User: The target is L-rhamnose mutarotase from Deinococcus, or possibly one domain of it: MQRIASVIRLRPEHRDEYLRLHANPWPEVMATLRRVGVSNYSIFLHGDTLFSYLEFHGNSWEEAQAEIARDPKTREWWTHTDPCQEPVPGARPGEWWSTMTPVFLLE
The starting binder is a nanobody: QVQLVESGGGLVRTGGSLRLSCAASGSISSSDIFKWYRQAPGLQREWIATIHPGGSTFYASSVEGRFTGSRENEETVYLYLNNLEPEDTAVYYCEVFILDTRRPYWGQGTQVTVSS

Modelled complex:
């Protein structure tokens, strides 16, 4: 099992839309995440920074992400959510969500 | 690269109507998302309309029922402004968000001025 934490910036003009979307998530999008082995997926907001955490129980996170990206309902969901977001300052070229380095674990 | 040009702004009386156009050039597809915004002097830019792939449209409550967005083709969208009020005076901006690259592109805006 892998613990994956990431950050992205929320565009301030889209804060209400982003919060509304996540108060009413689409069941098919959640089903895809469960099918590929994602659990305990949480998104937190502080200021204009979104923090996400998930646990992945599959064999390859890269392959799981590719399967998620092929889901038509997930791609439709992203047409609503992606325009509300932008990379954090200091994100690497091509990065959307910036992956965080784990620094401590207590099991 | 994508370039956007807004047009159709101008001076109009209270209760009047205008049609704004946004013409995009460059790498645009039917999957890309167009949005309309406005910015009045001294205020932050306000989202007012979204035109999703497939033609679904969404509006801010401040303009719902008065403004209508539409997509003519992959590269051109319109915003119909009806029952205009002085509070609608602003520069109106078009944005296209390219889904495949997750990159927004903006026009330079078109001025709408509503007189009493």
Where does it sit?

Reply: Against the target's helical residues Glu17, Thr79, His80, Asp82 and Pro83, and loop residues Arg11, His14 and Trp96. Numbering is sequential along each chain, with no antibody scheme. None of these binders has been made or tested; all structures and outcomes are computed.

User: Hypothetically, would p.Ile33Phe make binding worse or better?

Reply: Far worse, by prediction. The binder's Ile33, in CDR1, rests against target Thr79 and Pro83. With phenylalanine there is no reliable placement, perhaps because the ring is too bulky.

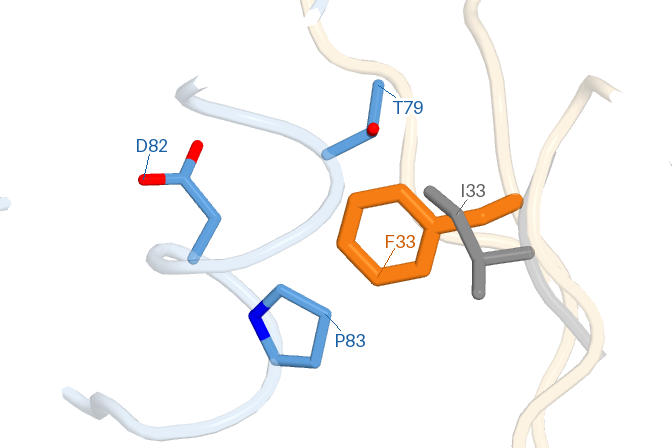
The p.Ile33Phe mutation near Thr79, Asp82 and Pro83, with the old side chain gray, the new one orange and target residues blue. Here and below, any dashes link polar atoms that lie close in one sampled model; a bond that most other predictions lack is treated as absent in the text.

User: Would you keep the p.Phe97Ala variant or drop it?

Reply: Drop it; predicted binding suffers badly. Phe97 in CDR3 covers target Asp82, Pro83 and Trp96. Alanine probably leaves that surface bare, and the docking becomes uncertain.

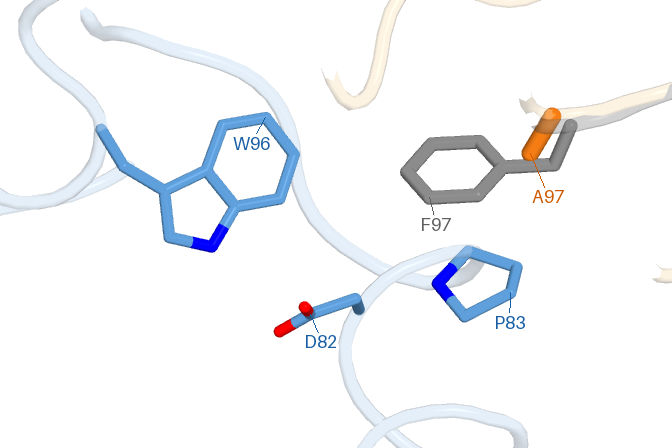
The p.Phe97Ala variant overlaid on the earlier pose, beside Asp82, Pro83 and Trp96.

User: Would p.Lys35Arg be considered affinity-maturing?

Reply: No, it sharply erodes predicted affinity. Lys35 in CDR1 lies against target His14 and Pro83 and forms a salt bridge with Glu17. Arginine keeps the charge but yields no dependable pose, so its broader tip may not fit.

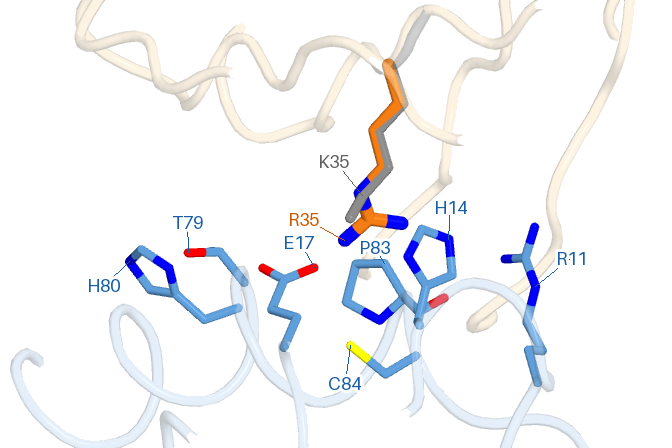
The p.Lys35Arg variant overlaid on the earlier pose, near His14, Glu17 and Pro83.

User: I'm deciding whether to order p.Arg102Leu. Does it bind better or worse?

Reply: Worse; modelled binding drops steeply. Arg102 in CDR3 pairs with target Asp82 and leans on Trp96. Leucine cannot form that salt bridge, which may be why the complex is left unresolved.

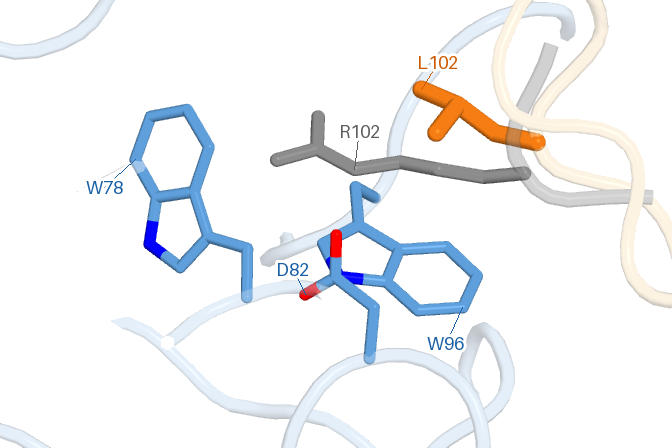
The p.Arg102Leu variant overlaid on the earlier pose, near Asp82 and Trp96.

User: Would p.Ile33Leu with p.Leu99Ala help or hurt?

Reply: Hurt, heavily, in the prediction. Ile33 and CDR3's Leu99 both touch target Thr79, and the variant has no trustworthy pose. Altered branching at 33 or lost bulk at 99 could be responsible. The starting binder remains the working design.

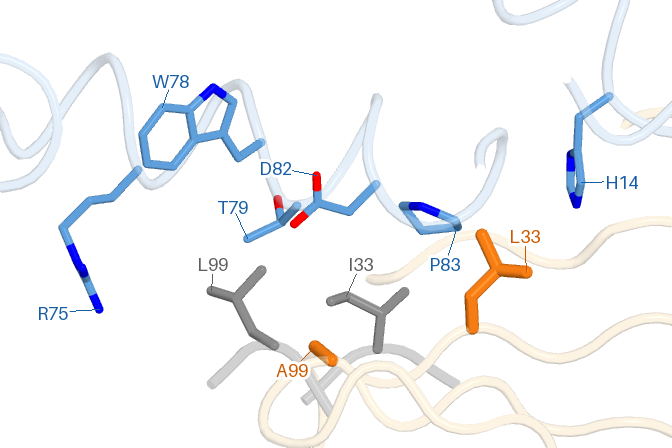
The p.Ile33Leu and p.Leu99Ala mutations near Trp78, Thr79 and Pro83.

User: Would p.His52Tyr make binding worse or better?

Reply: Far better, as computed, and it becomes the working design. His52 in CDR2 touches and hydrogen-bonds to target Thr79 and His80. Tyrosine still lies against both but hydrogen-bonds to Glu17 instead. The binder's Pro53 now reaches Thr79, while its Lys35 leaves Pro83 and its Phe58 leaves His80. The larger aromatic ring may fill this spot better.

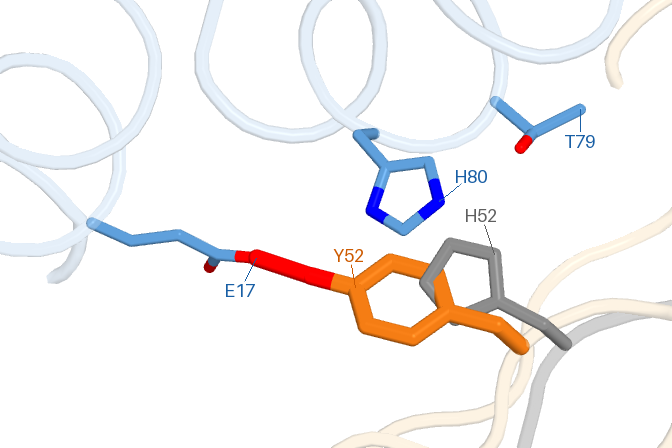
The p.His52Tyr mutation beside Glu17, Thr79 and His80.

User: Keep or drop p.Phe58Arg with p.Leu99Met?

Reply: Keep both; predicted binding improves. Phe58 in CDR2 now rests on target Arg20. Arginine retains that contact, despite the like charges, and adds a salt bridge with Glu17. Methionine keeps Leu99's current contacts, Trp78 and Thr79, and extends to Asp82.

The binder's Lys35 trades its Glu17 salt bridge for hydrogen bonds to His14 and the Pro83 backbone, and nears the positive Arg11. The binder's Asp100 loses a salt bridge with Arg75. Neither mutation can be credited alone.

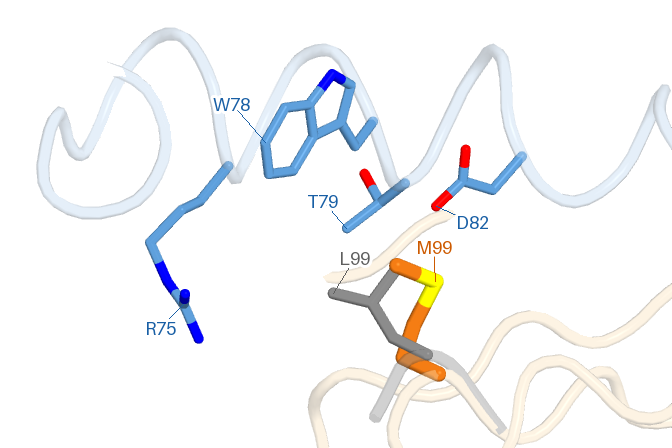
The p.Leu99Met mutation near Trp78, Thr79 and Asp82.

User: Is p.Ser31Arg affinity-maturing?

Reply: Yes, predicted affinity rises, so it joins the working design. Ser31 in CDR1 only grazes target Thr79, whereas arginine lies near Arg75. Like charges ordinarily repel, so these contacts don't explain the gain.

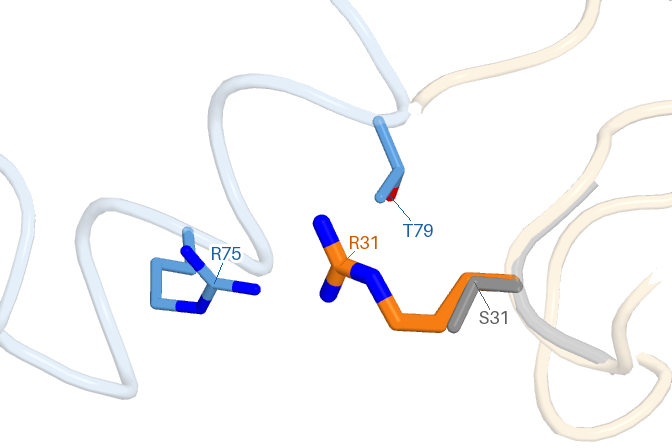
The p.Ser31Arg mutation near Arg75 and Thr79.

User: If I order p.Tyr52Leu, should it bind better or worse than the working design?

Reply: Much worse, by prediction, with no reliable docking. Leucine lacks both the hydroxyl that reaches target Glu17 and the flat ring against Thr79 and His80. Greasiness alone seems insufficient here.

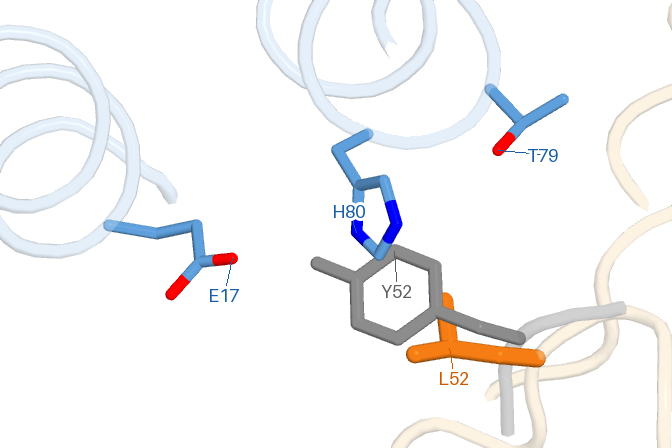
The p.Tyr52Leu mutation beside Glu17, Thr79 and His80.

User: Would p.Phe97Ser with p.Arg102Lys help or hurt?

Reply: They hurt modelled binding severely and leave the pose uncertain. Both original side chains touch target Asp82 and Trp96. Serine removes the ring, as alanine does, and lysine keeps the charge but loses arginine's flat tip. The ring's loss could suffice, so lysine's own effect is unknown.

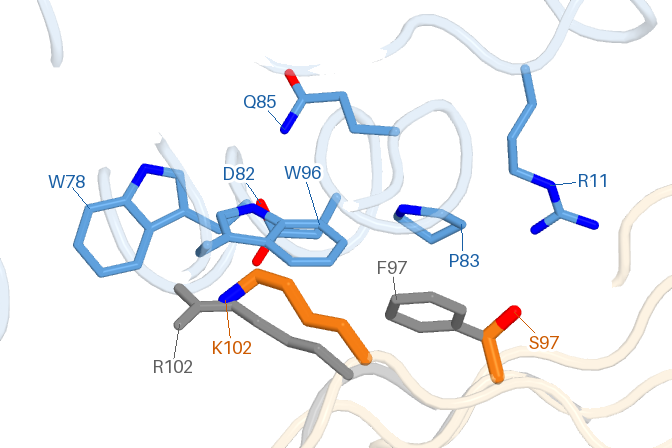
The p.Phe97Ser and p.Arg102Lys variant overlaid on the earlier pose, near Asp82, Pro83 and Trp96.

User: Hypothetically, is binding worse or better with p.Tyr52Phe and p.Met99Leu?

Reply: Far worse, as computed, and no convincing pose emerges. Phenylalanine cannot hydrogen-bond to target Glu17, and leucine may fall short of methionine's span across Trp78, Thr79 and Asp82. This variant cannot separate those effects.

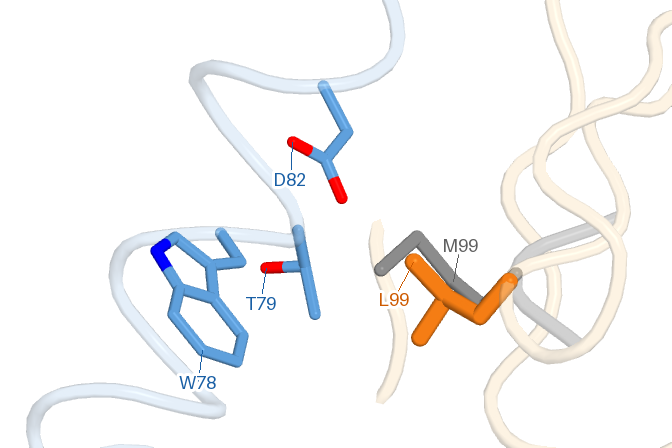
The p.Met99Leu mutation near Trp78, Thr79 and Asp82.

User: Would you keep or drop p.Pro53Leu?

Reply: Either way; predicted binding hardly shifts. Pro53 in CDR2 sits against target Thr79, while leucine just brushes Glu76 and Thr79, suggesting a tolerant edge position. The working design keeps proline.

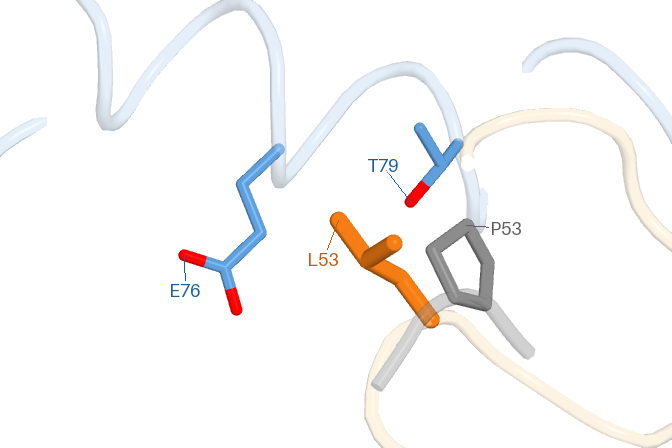
The p.Pro53Leu mutation near Glu76 and Thr79.

User: Would p.Arg31Thr mature affinity?

Reply: No, it erodes predicted affinity, so arginine stays. Threonine gives up the approach to target Arg75 and, like serine, only skims Thr79. Length may matter here, though the contacts leave the reason unclear.

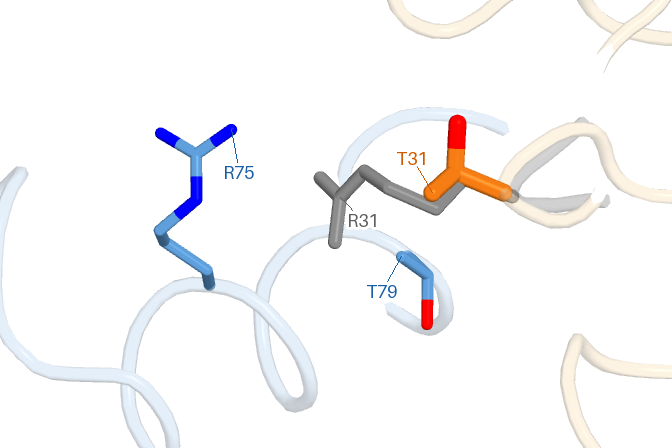
The p.Arg31Thr mutation near Arg75 and Thr79.

User: I'm considering ordering p.Ile33Val. Better or worse than the working design?

Reply: Better; modelled binding improves, and valine is carried forward. It touches target Thr79 and Pro83 just as isoleucine does. Given phenylalanine's result, a tight space may suit the smaller branched side chain.

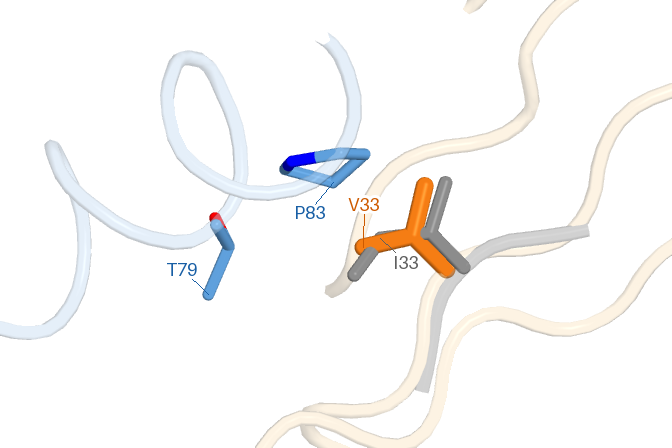
The p.Ile33Val mutation beside Thr79 and Pro83.

User: Would p.Glu95Tyr help or hurt the interaction?

Reply: Hurt, by prediction, so glutamate stays. Glu95 in CDR3 forms a salt bridge with target Arg11, while tyrosine makes only glancing contact with Pro83. The binder's framework Tyr37 also loses its hydrogen bond to Arg11 and its packing against His14, and binder Arg31 loses a hydrogen bond the working design makes to the Arg75 backbone. The charge pair probably steadies its surroundings.

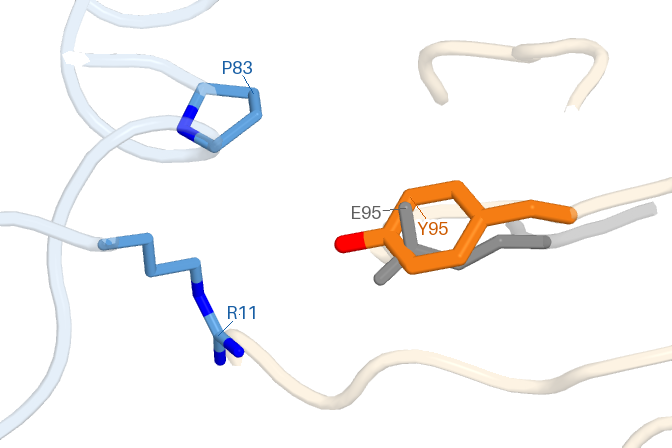
The p.Glu95Tyr mutation near Arg11 and Pro83.

User: Would p.Tyr52Phe alone make binding worse or better?

Reply: Neither, as predicted, and tyrosine stays. The ring still meets target Thr79 and His80, while the hydrogen bond to Glu17 disappears, as does binder Arg31's bond to the Arg75 backbone. The ring therefore seems to matter more than the hydroxyl. That casts suspicion on p.Met99Leu in the earlier pairing, although that variant has isoleucine at 33.

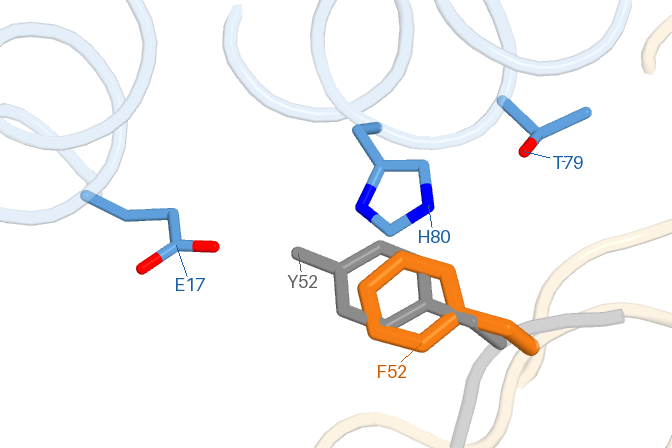
The p.Tyr52Phe mutation beside Glu17, Thr79 and His80.

User: Which design comes out best overall?

Reply: The one carrying p.Ser31Arg, p.Ile33Val, p.His52Tyr, p.Phe58Arg and p.Leu99Met. It is predicted to bind far better than the start, with a confidently modelled interface.
Its sequence is: QVQLVESGGGLVRTGGSLRLSCAASGSISSRDVFKWYRQAPGLQREWIATIYPGGSTRYASSVEGRFTGSRENEETVYLYLNNLEPEDTAVYYCEVFIMDTRRPYWGQGTQVTVSS

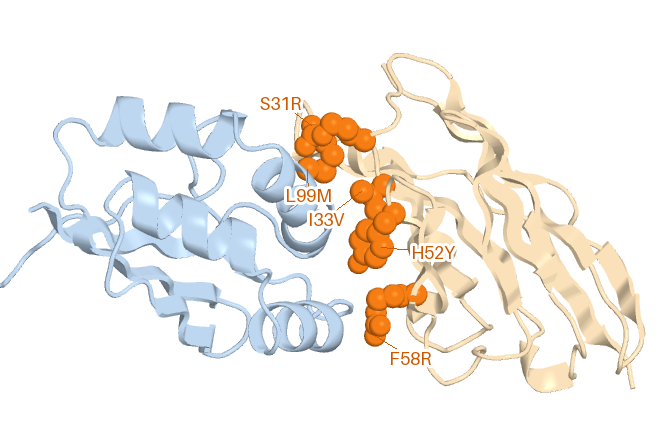
The final complex, with the target pale blue, the binder pale orange and side chains that differ from the start as orange spheres.

User: What does this target want from a binder?

Reply: The predictions favor close-fitting side chains around target Thr79 and Pro83: small, branched valine at binder position 33, tyrosine or phenylalanine at 52, and phenylalanine at 97, which also meets Trp96. Around these they favor charge pairs, binder Glu95 with target Arg11 and binder Arg102 with target Asp82, plus Lys35 against target His14. Binder Arg58, facing Glu17, and Met99, along the Trp78 helix, are favored as a pair. Arginine is preferred at 31 for unclear reasons, and 53 accepts proline or leucine.

They argue against bulk at 33, arginine at 35, leucine at 52, small residues at 97, and trading the charges at 95 or 102 for tyrosine or leucine, respectively.